User: What surface does this 80-residue minibinder cover on its target, a LuxR family transcriptional regulator from Rhodospirillales?

Target: MNDGQADIPSLTPREKQCLTHLALGLRVQELADRIGISTKTAEKQIASARKKLGAATRDQAVAIAINLKLI

Starting binder: MKISIKELKEILKKAFEKTGNGEKAIKEAIKEIAKIDPEVARFYKNFARIVTNQYKFKSVKEEGEFHVELFAYLVEAAQQ

Predicted complex (target, then binder):
Amino acid sequence: MNDGQADIPSLTPREKQCLTHLALGLRVQELADRIGISTKTAEKQIASARKKLGAATRDQAVAIAINLKLI
Amino acid sequence: MKISIKELKEILKKAFEKTGNGEKAIKEAIKEIAKIDPEVARFYKNFARIVTNQYKFKSVKEEGEFHVELFAYLVEAAQQ
Repeated sequence: MNDGQADIPSLTPREKQCLTHLALGLRVQELADRIGISTKTAEKQIASARKKLGAATRDQAVAIAINLKLI
Repeated sequence: MKISIKELKEILKKAFEKTGNGEKAIKEAIKEIAKIDPEVARFYKNFARIVTNQYKFKSVKEEGEFHVELFAYLVEAAQQ
């Protein structure tokens, strides 16, 4: 992880994994089960990714991540 | 997963080529995928909703190519 990139989104592998499954339209519980993490953890990962991307919604976060080639 | 990536791409491509209309193509693709793999069909339905809400395309051909390549990629990536 690049700790000096405050203005450029840097998603962890887990955040990317969650966004990939959201892009497939899985519900949070479903993606958590597939990834092998708790629903609570998945929600935290998605919220963190959404904040890093400056997204107002999960759908917007998915679109931004796709456009930036982060997933 | 019961559907192969090759089968998935073929269904999506045919649906967009056959109908020439994004909404009709999506409905056709959901139906055809569901014959093989209902779970992937559900994923596609949700994926298509997201893309329709977040993207604008210049043509049905461009939309179809986006669906074919991106959805197939995401399905494959999610299996890793």

Reply: It covers a largely nonpolar patch formed by target A23, L24, G25, L26, A63, I66 and I71, along with polar H21 and N67 and charged E30, R34 and D59. The binder meets it with helices 3 and 4 and the loop between them. All structures and outcomes here are computed predictions, not measurements. Each step is compared with the current lead, initially the starting binder.

User: What does L74W do in binder helix 4?

Reply: It comes out far behind in the prediction. Binder L74 rests against target A23 and L24, and with tryptophan the binder cannot be placed reliably. The double ring is probably too bulky here.

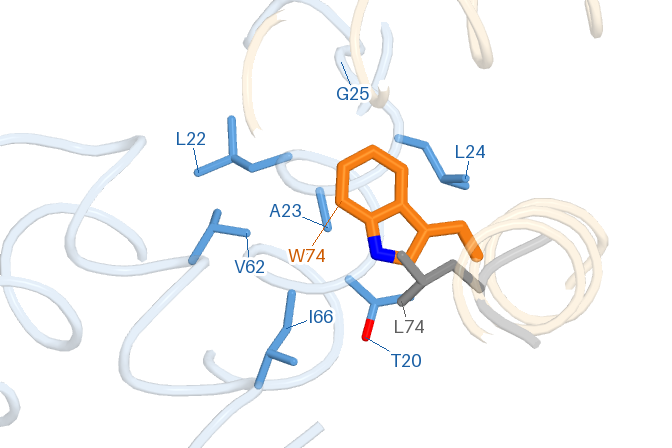
L74W, overlaid on the earlier pose, is shown near target T20, A23, L24 and I66, with the old side chain gray, the new one orange and target residues blue. Only one of the repeated predictions is pictured each time, with dashes for its possible hydrogen bonds; the description keeps to bonds found in a majority of the models.

User: And L74R at the same position?

Reply: This also falls far behind. Leucine's contacts with target A23 and L24 give way to an uncertain binding arrangement, suggesting that a charge is poorly suited to this nonpolar spot.

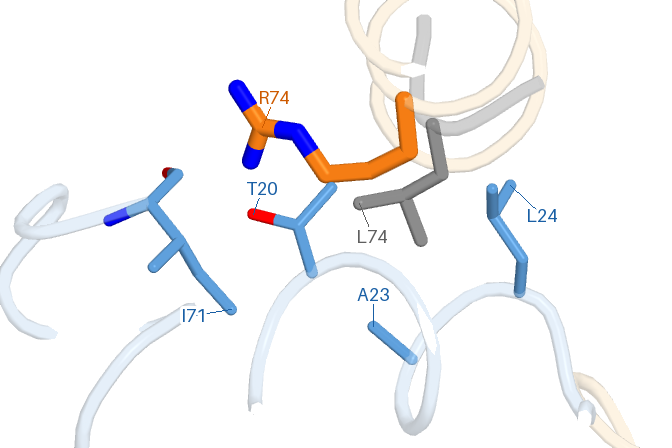
L74R is shown with target T20, A23, L24 and I71.

User: How does F71I fare, also in helix 4?

Reply: The prediction puts it behind. Binder F71 lies against target L24, while the variant has no dependable placement. Isoleucine is hydrophobic too, but may lack the ring's reach.

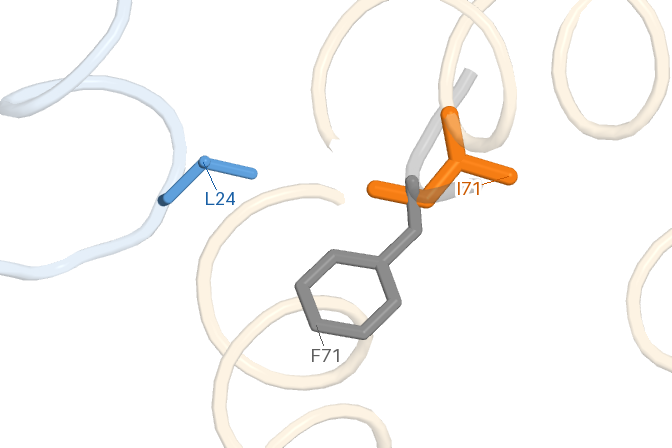
F71I is shown beside target L24.

User: What about F43Q in helix 3?

Reply: It comes out behind. Binder F43 contacts target L26 and R34, and with glutamine the complex is uncertain. A polar amide may be a poor substitute for that nonpolar surface.

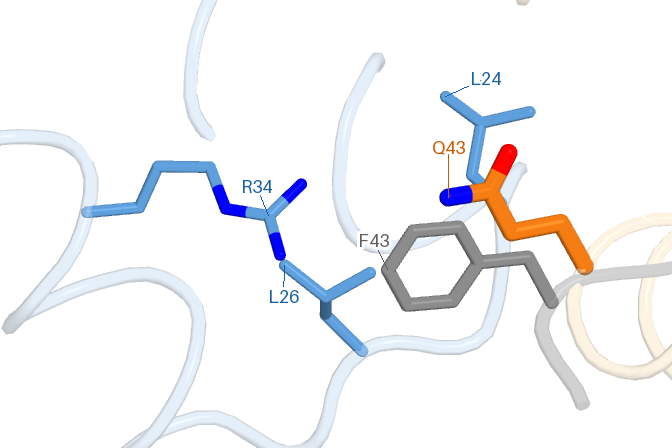
F43Q is shown with target L24, L26 and R34.

User: What happens with E39I+F47N, both in helix 3?

Reply: The pair lands far behind in the prediction. Binder E39 forms a salt bridge with target R34, and binder F47 grazes target A23 and L24. The variant cannot be positioned with confidence. Losing the charge or the ring could be responsible, and this step does not separate them.

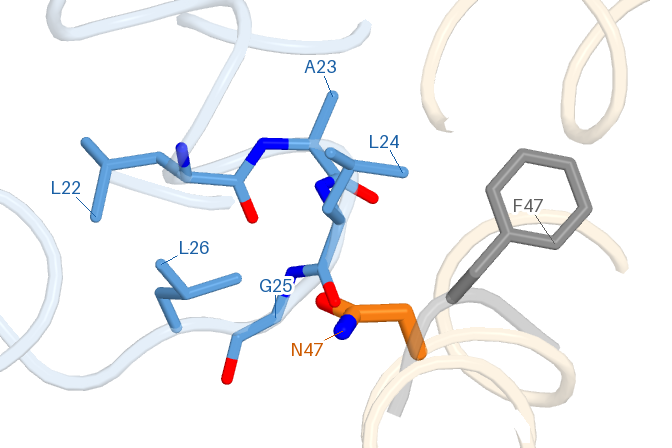
F47N, overlaid on the earlier pose, is shown with target L22 through L26.

User: And F43M?

Reply: It comes out ahead and becomes the current lead. Where phenylalanine meets target L26 and R34, methionine settles against target L24. Since glutamine fares worse here, the benefit plausibly comes from a chain that is nonpolar as well as flexible.

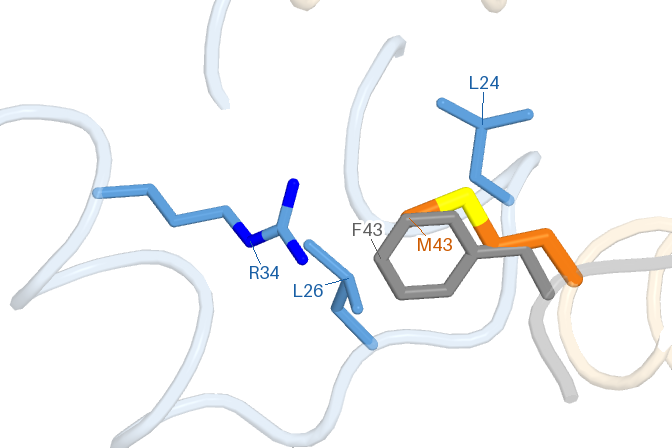
F43M is shown with target L24, L26 and R34.

User: What does Q54N do in helix 3?

Reply: It moves ahead in the prediction and is kept. Both amides contact target A63, so the differences lie elsewhere. Binder N46 gains hydrogen bonds to the backbone of target L22 and A23, plus contact with L24. Meanwhile binder I50 leaves target A23, binder Y55 loses its hydrogen bond to target N67, and binder Y73 eases off target I71. The shorter side chain may let helix 3 seat differently.

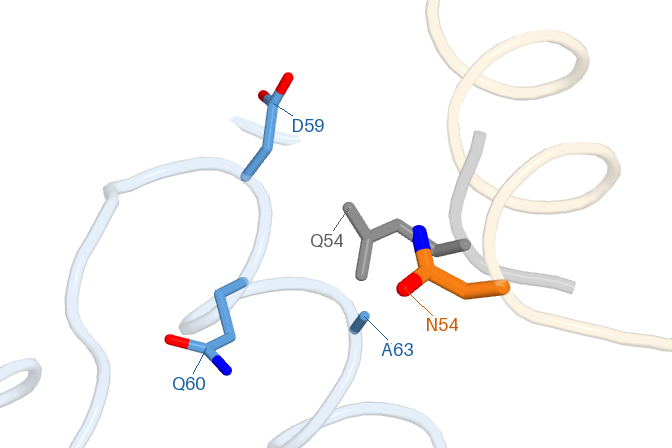
Q54N is shown with target D59, Q60 and A63.

User: How about Y73R in helix 4?

Reply: It comes out far ahead and joins the current lead. Tyrosine only brushes target I71, whereas arginine hydrogen-bonds to its backbone. A long hydrogen-bond donor seems suited to this end of the target chain, though removing tyrosine may also matter.

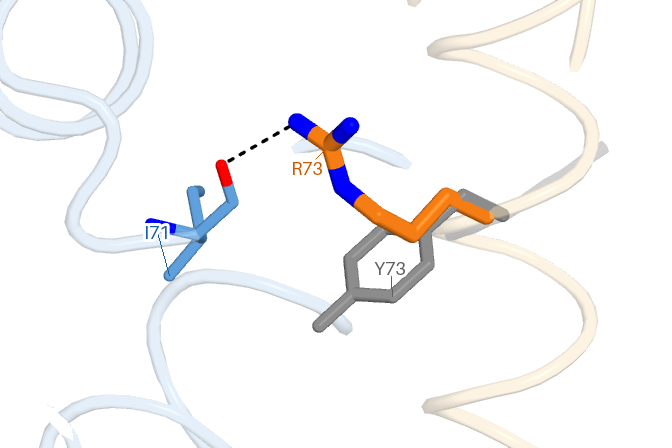
Y73R is shown beside target I71.

User: What follows from N46D+L74E?

Reply: The prediction places it far behind. In the current lead, binder N46 hydrogen-bonds to the backbone of target L22 and A23, and binder L74 contacts target T20 and I71. No reliable complex emerges for the variant. Aspartate lacks asparagine's donor group and glutamate puts charge on a nonpolar patch, so either could be at fault.

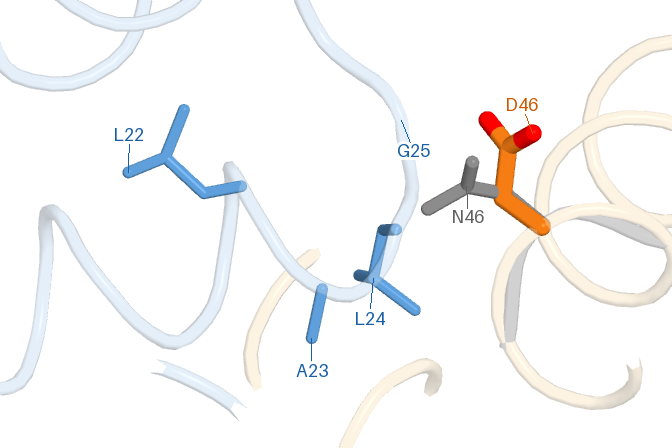
N46D, overlaid on the earlier pose, is shown with target L22, A23, L24 and G25.

User: And L70F in helix 4?

Reply: It comes out far behind. Phenylalanine keeps leucine's contact with target I66 and adds target K69. Binder F47 and F66 also reach target I66, and binder I50 reaches target A63. These added contacts do not explain the setback, though the ring may crowd the interface.

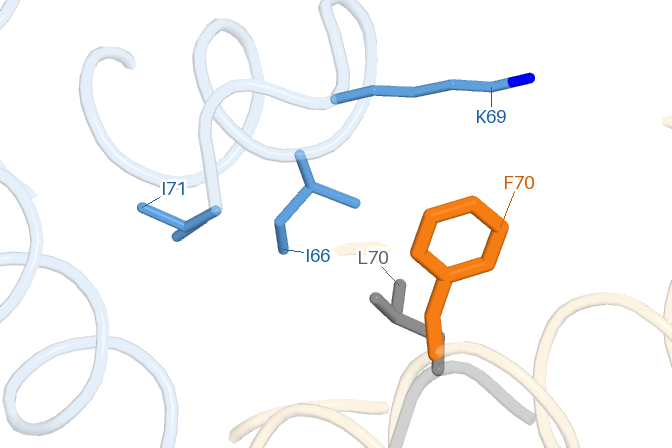
L70F is shown with target I66, K69 and I71.

User: What about Y55V+L70S, in the loop and helix 4?

Reply: This pair comes out ahead in the prediction, and both mutations carry forward. Binder Y55 hydrogen-bonds to the backbone of target A63 and N67 and, like binder L70, leans on target I66. Valine and serine hardly reach the target. Binder F47 and F66 now meet target I66, and binder I50 meets target A63. Binder E39 loses its salt bridge, while binder N46 and A78 lose contact with target L24 and H21, respectively.

Smaller side chains may let the helices settle more comfortably. However, the same new contacts appear with L70F, so they cannot alone explain the gain, and neither mutation can be credited separately.

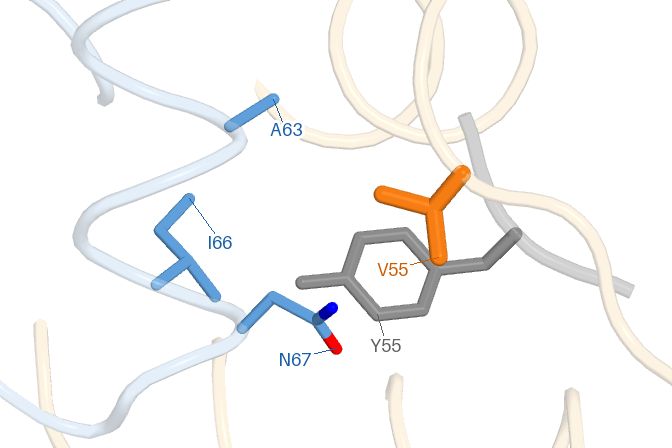
Y55V is shown with target A63, I66 and N67.

User: How does I50K+R73L fare?

Reply: It drops far behind the current lead. Binder I50, in helix 3, sits against target D59, V62 and A63. Lysine adds a salt bridge to D59 but gives up A63. Leucine at binder position 73 loses the hold on target I71, and binder N46 loses its hydrogen bonds to the target backbone. The new charge pair apparently cannot offset these losses, though each mutation's share is unknown.

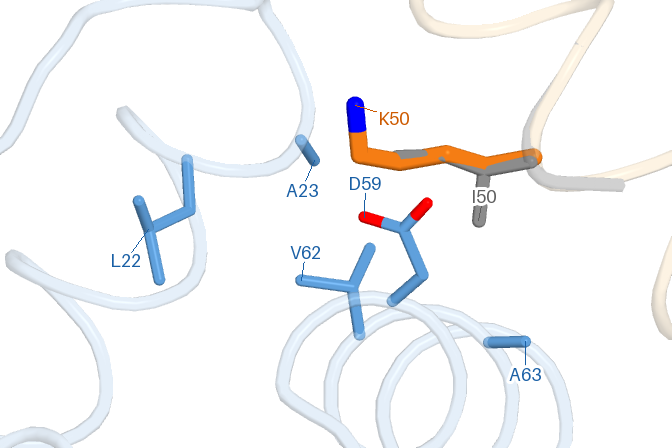
I50K is shown with target L22, A23, D59, V62 and A63.

User: What does F66I do in helix 4?

Reply: It comes out about level and is not kept. Binder F66 contacts target I66 and N67, while isoleucine only skims target I66. The ring's contacts thus appear dispensable.

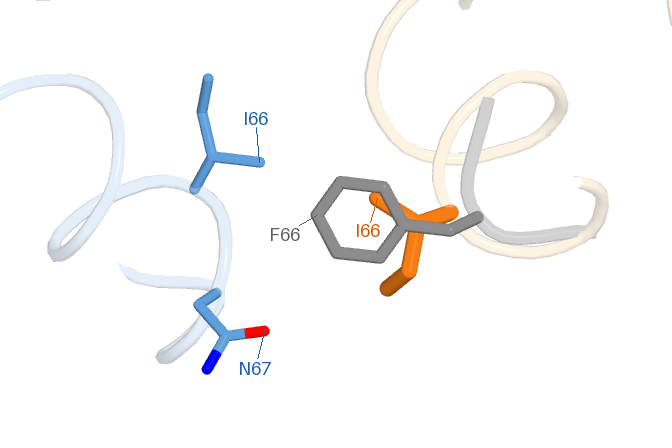
Binder mutation F66I is shown with target I66 and N67.

User: And A77N, farther along that helix?

Reply: The prediction is essentially unchanged, so alanine stays. Both side chains only graze target T20, which suggests a tolerant position at the rim.

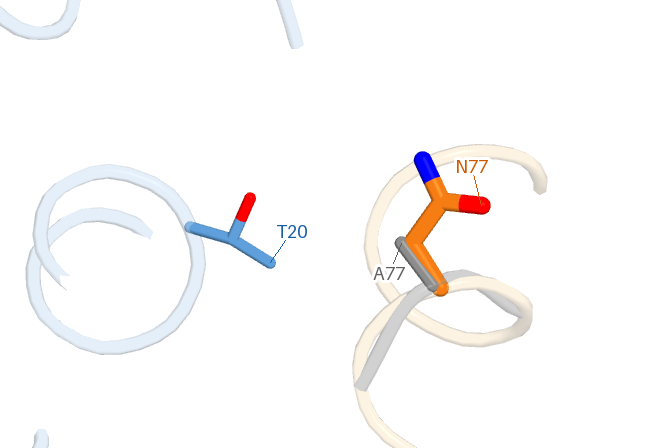
A77N is shown beside target T20.

User: What happens with R73F?

Reply: It roughly ties with the current lead, which keeps arginine. Phenylalanine retains the contact with target I71 but not the backbone hydrogen bond. That bond seems unnecessary in this setting, so it may not account for the earlier gain from Y73R.

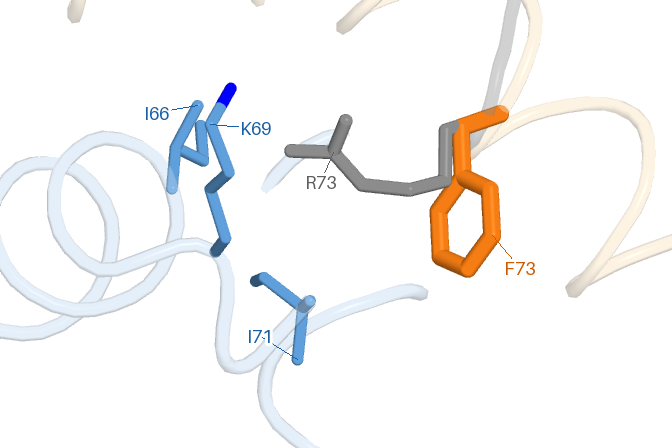
R73F is shown with target I66, K69 and I71.

User: How about V55I in the loop?

Reply: It comes out about even, and valine stays. Isoleucine rests against target A63 and N67, which valine scarcely reaches, but the added contact brings no clear predicted benefit.

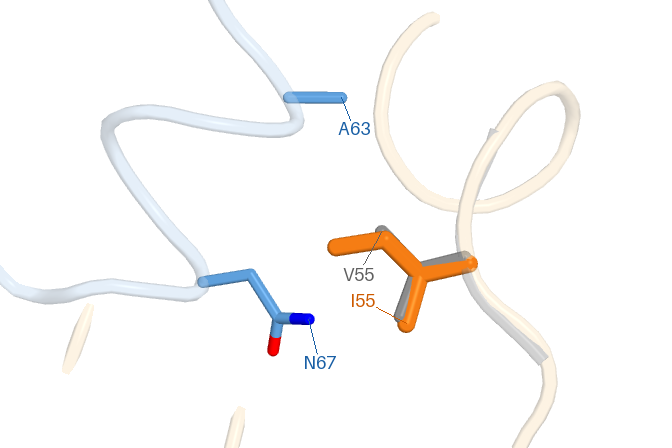
V55I is shown with target A63 and N67.

User: What does N46M do in helix 3?

Reply: It falls behind in the prediction. Methionine keeps contact with target G25 and adds L24, and binder A78 regains target H21. However, asparagine's hydrogen bonds to the backbone of target L22 and A23 disappear. Backbone carbonyls near a helix end often lack partners, which may be why a donor suits this site.

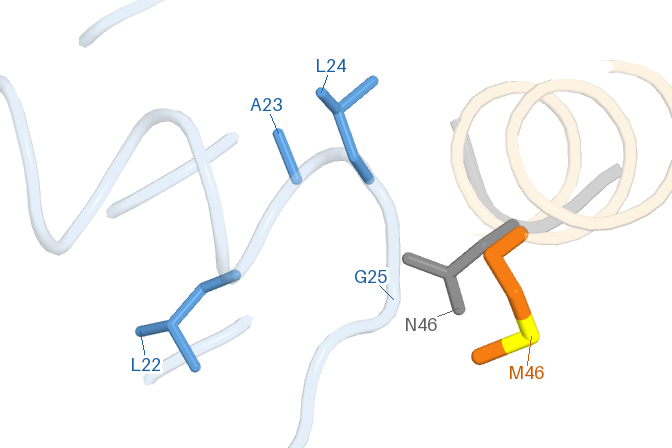
N46M is shown with target L22, A23, L24 and G25.

User: And L74F?

Reply: It comes out far behind. Phenylalanine keeps leucine's contacts with target T20, A23, I66 and I71 and adds L24. Binder E39 regains its salt bridge with target R34, while binder R73 no longer packs against target I71. As with tryptophan, the ring is probably too large to fit comfortably.

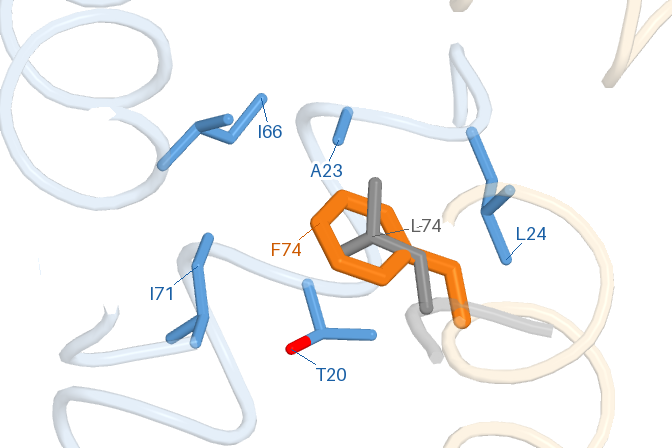
L74F is shown with target T20, A23, L24, I66 and I71.

User: Which design is best overall?

Reply: The one carrying F43M+Q54N+Y55V+L70S+Y73R. It comes out far ahead of the start in the prediction, with a confidently modelled interface.

Its sequence is: MKISIKELKEILKKAFEKTGNGEKAIKEAIKEIAKIDPEVARMYKNFARIVTNNVKFKSVKEEGEFHVESFARLVEAAQQ

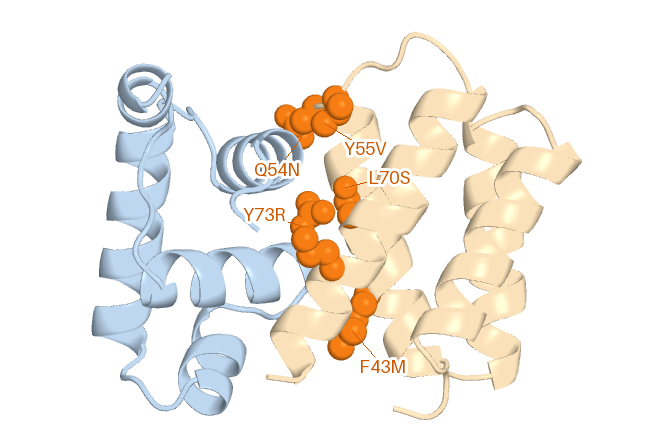
The final complex is shown with the target pale blue, the binder pale orange and side chains that differ from the start as orange spheres.

User: What does this target want from a binder?

Reply: The predictions favor well-fitted nonpolar side chains supported by a few polar contacts. On binder helix 4, leucine at 74 fits among target T20, A23, I66 and I71, and phenylalanine at 71 covers target L24. Arginine or phenylalanine at binder position 73 serves against target I71.

On binder helix 3, they favor flexible, nonpolar methionine at 43 against target L24, asparagine at 46 bonding to the backbone of target L22 and A23, and a short amide at 54 beside target Q60 and A63. The best design also sets binder F47 against target I66, binder I50 against target V62 and A63, and binder R49 in a salt bridge with target D59, although no step isolates those three.

Smaller residues at binder positions 55 and 70 are favored as a pair, while 66 and 77 tolerate the substitutions tried. The predictions argue against aromatic rings at binder positions 70 and 74, charge at 74, glutamine at 43, isoleucine at 71, and trading the hydrogen bonds at 46 for extra nonpolar contact.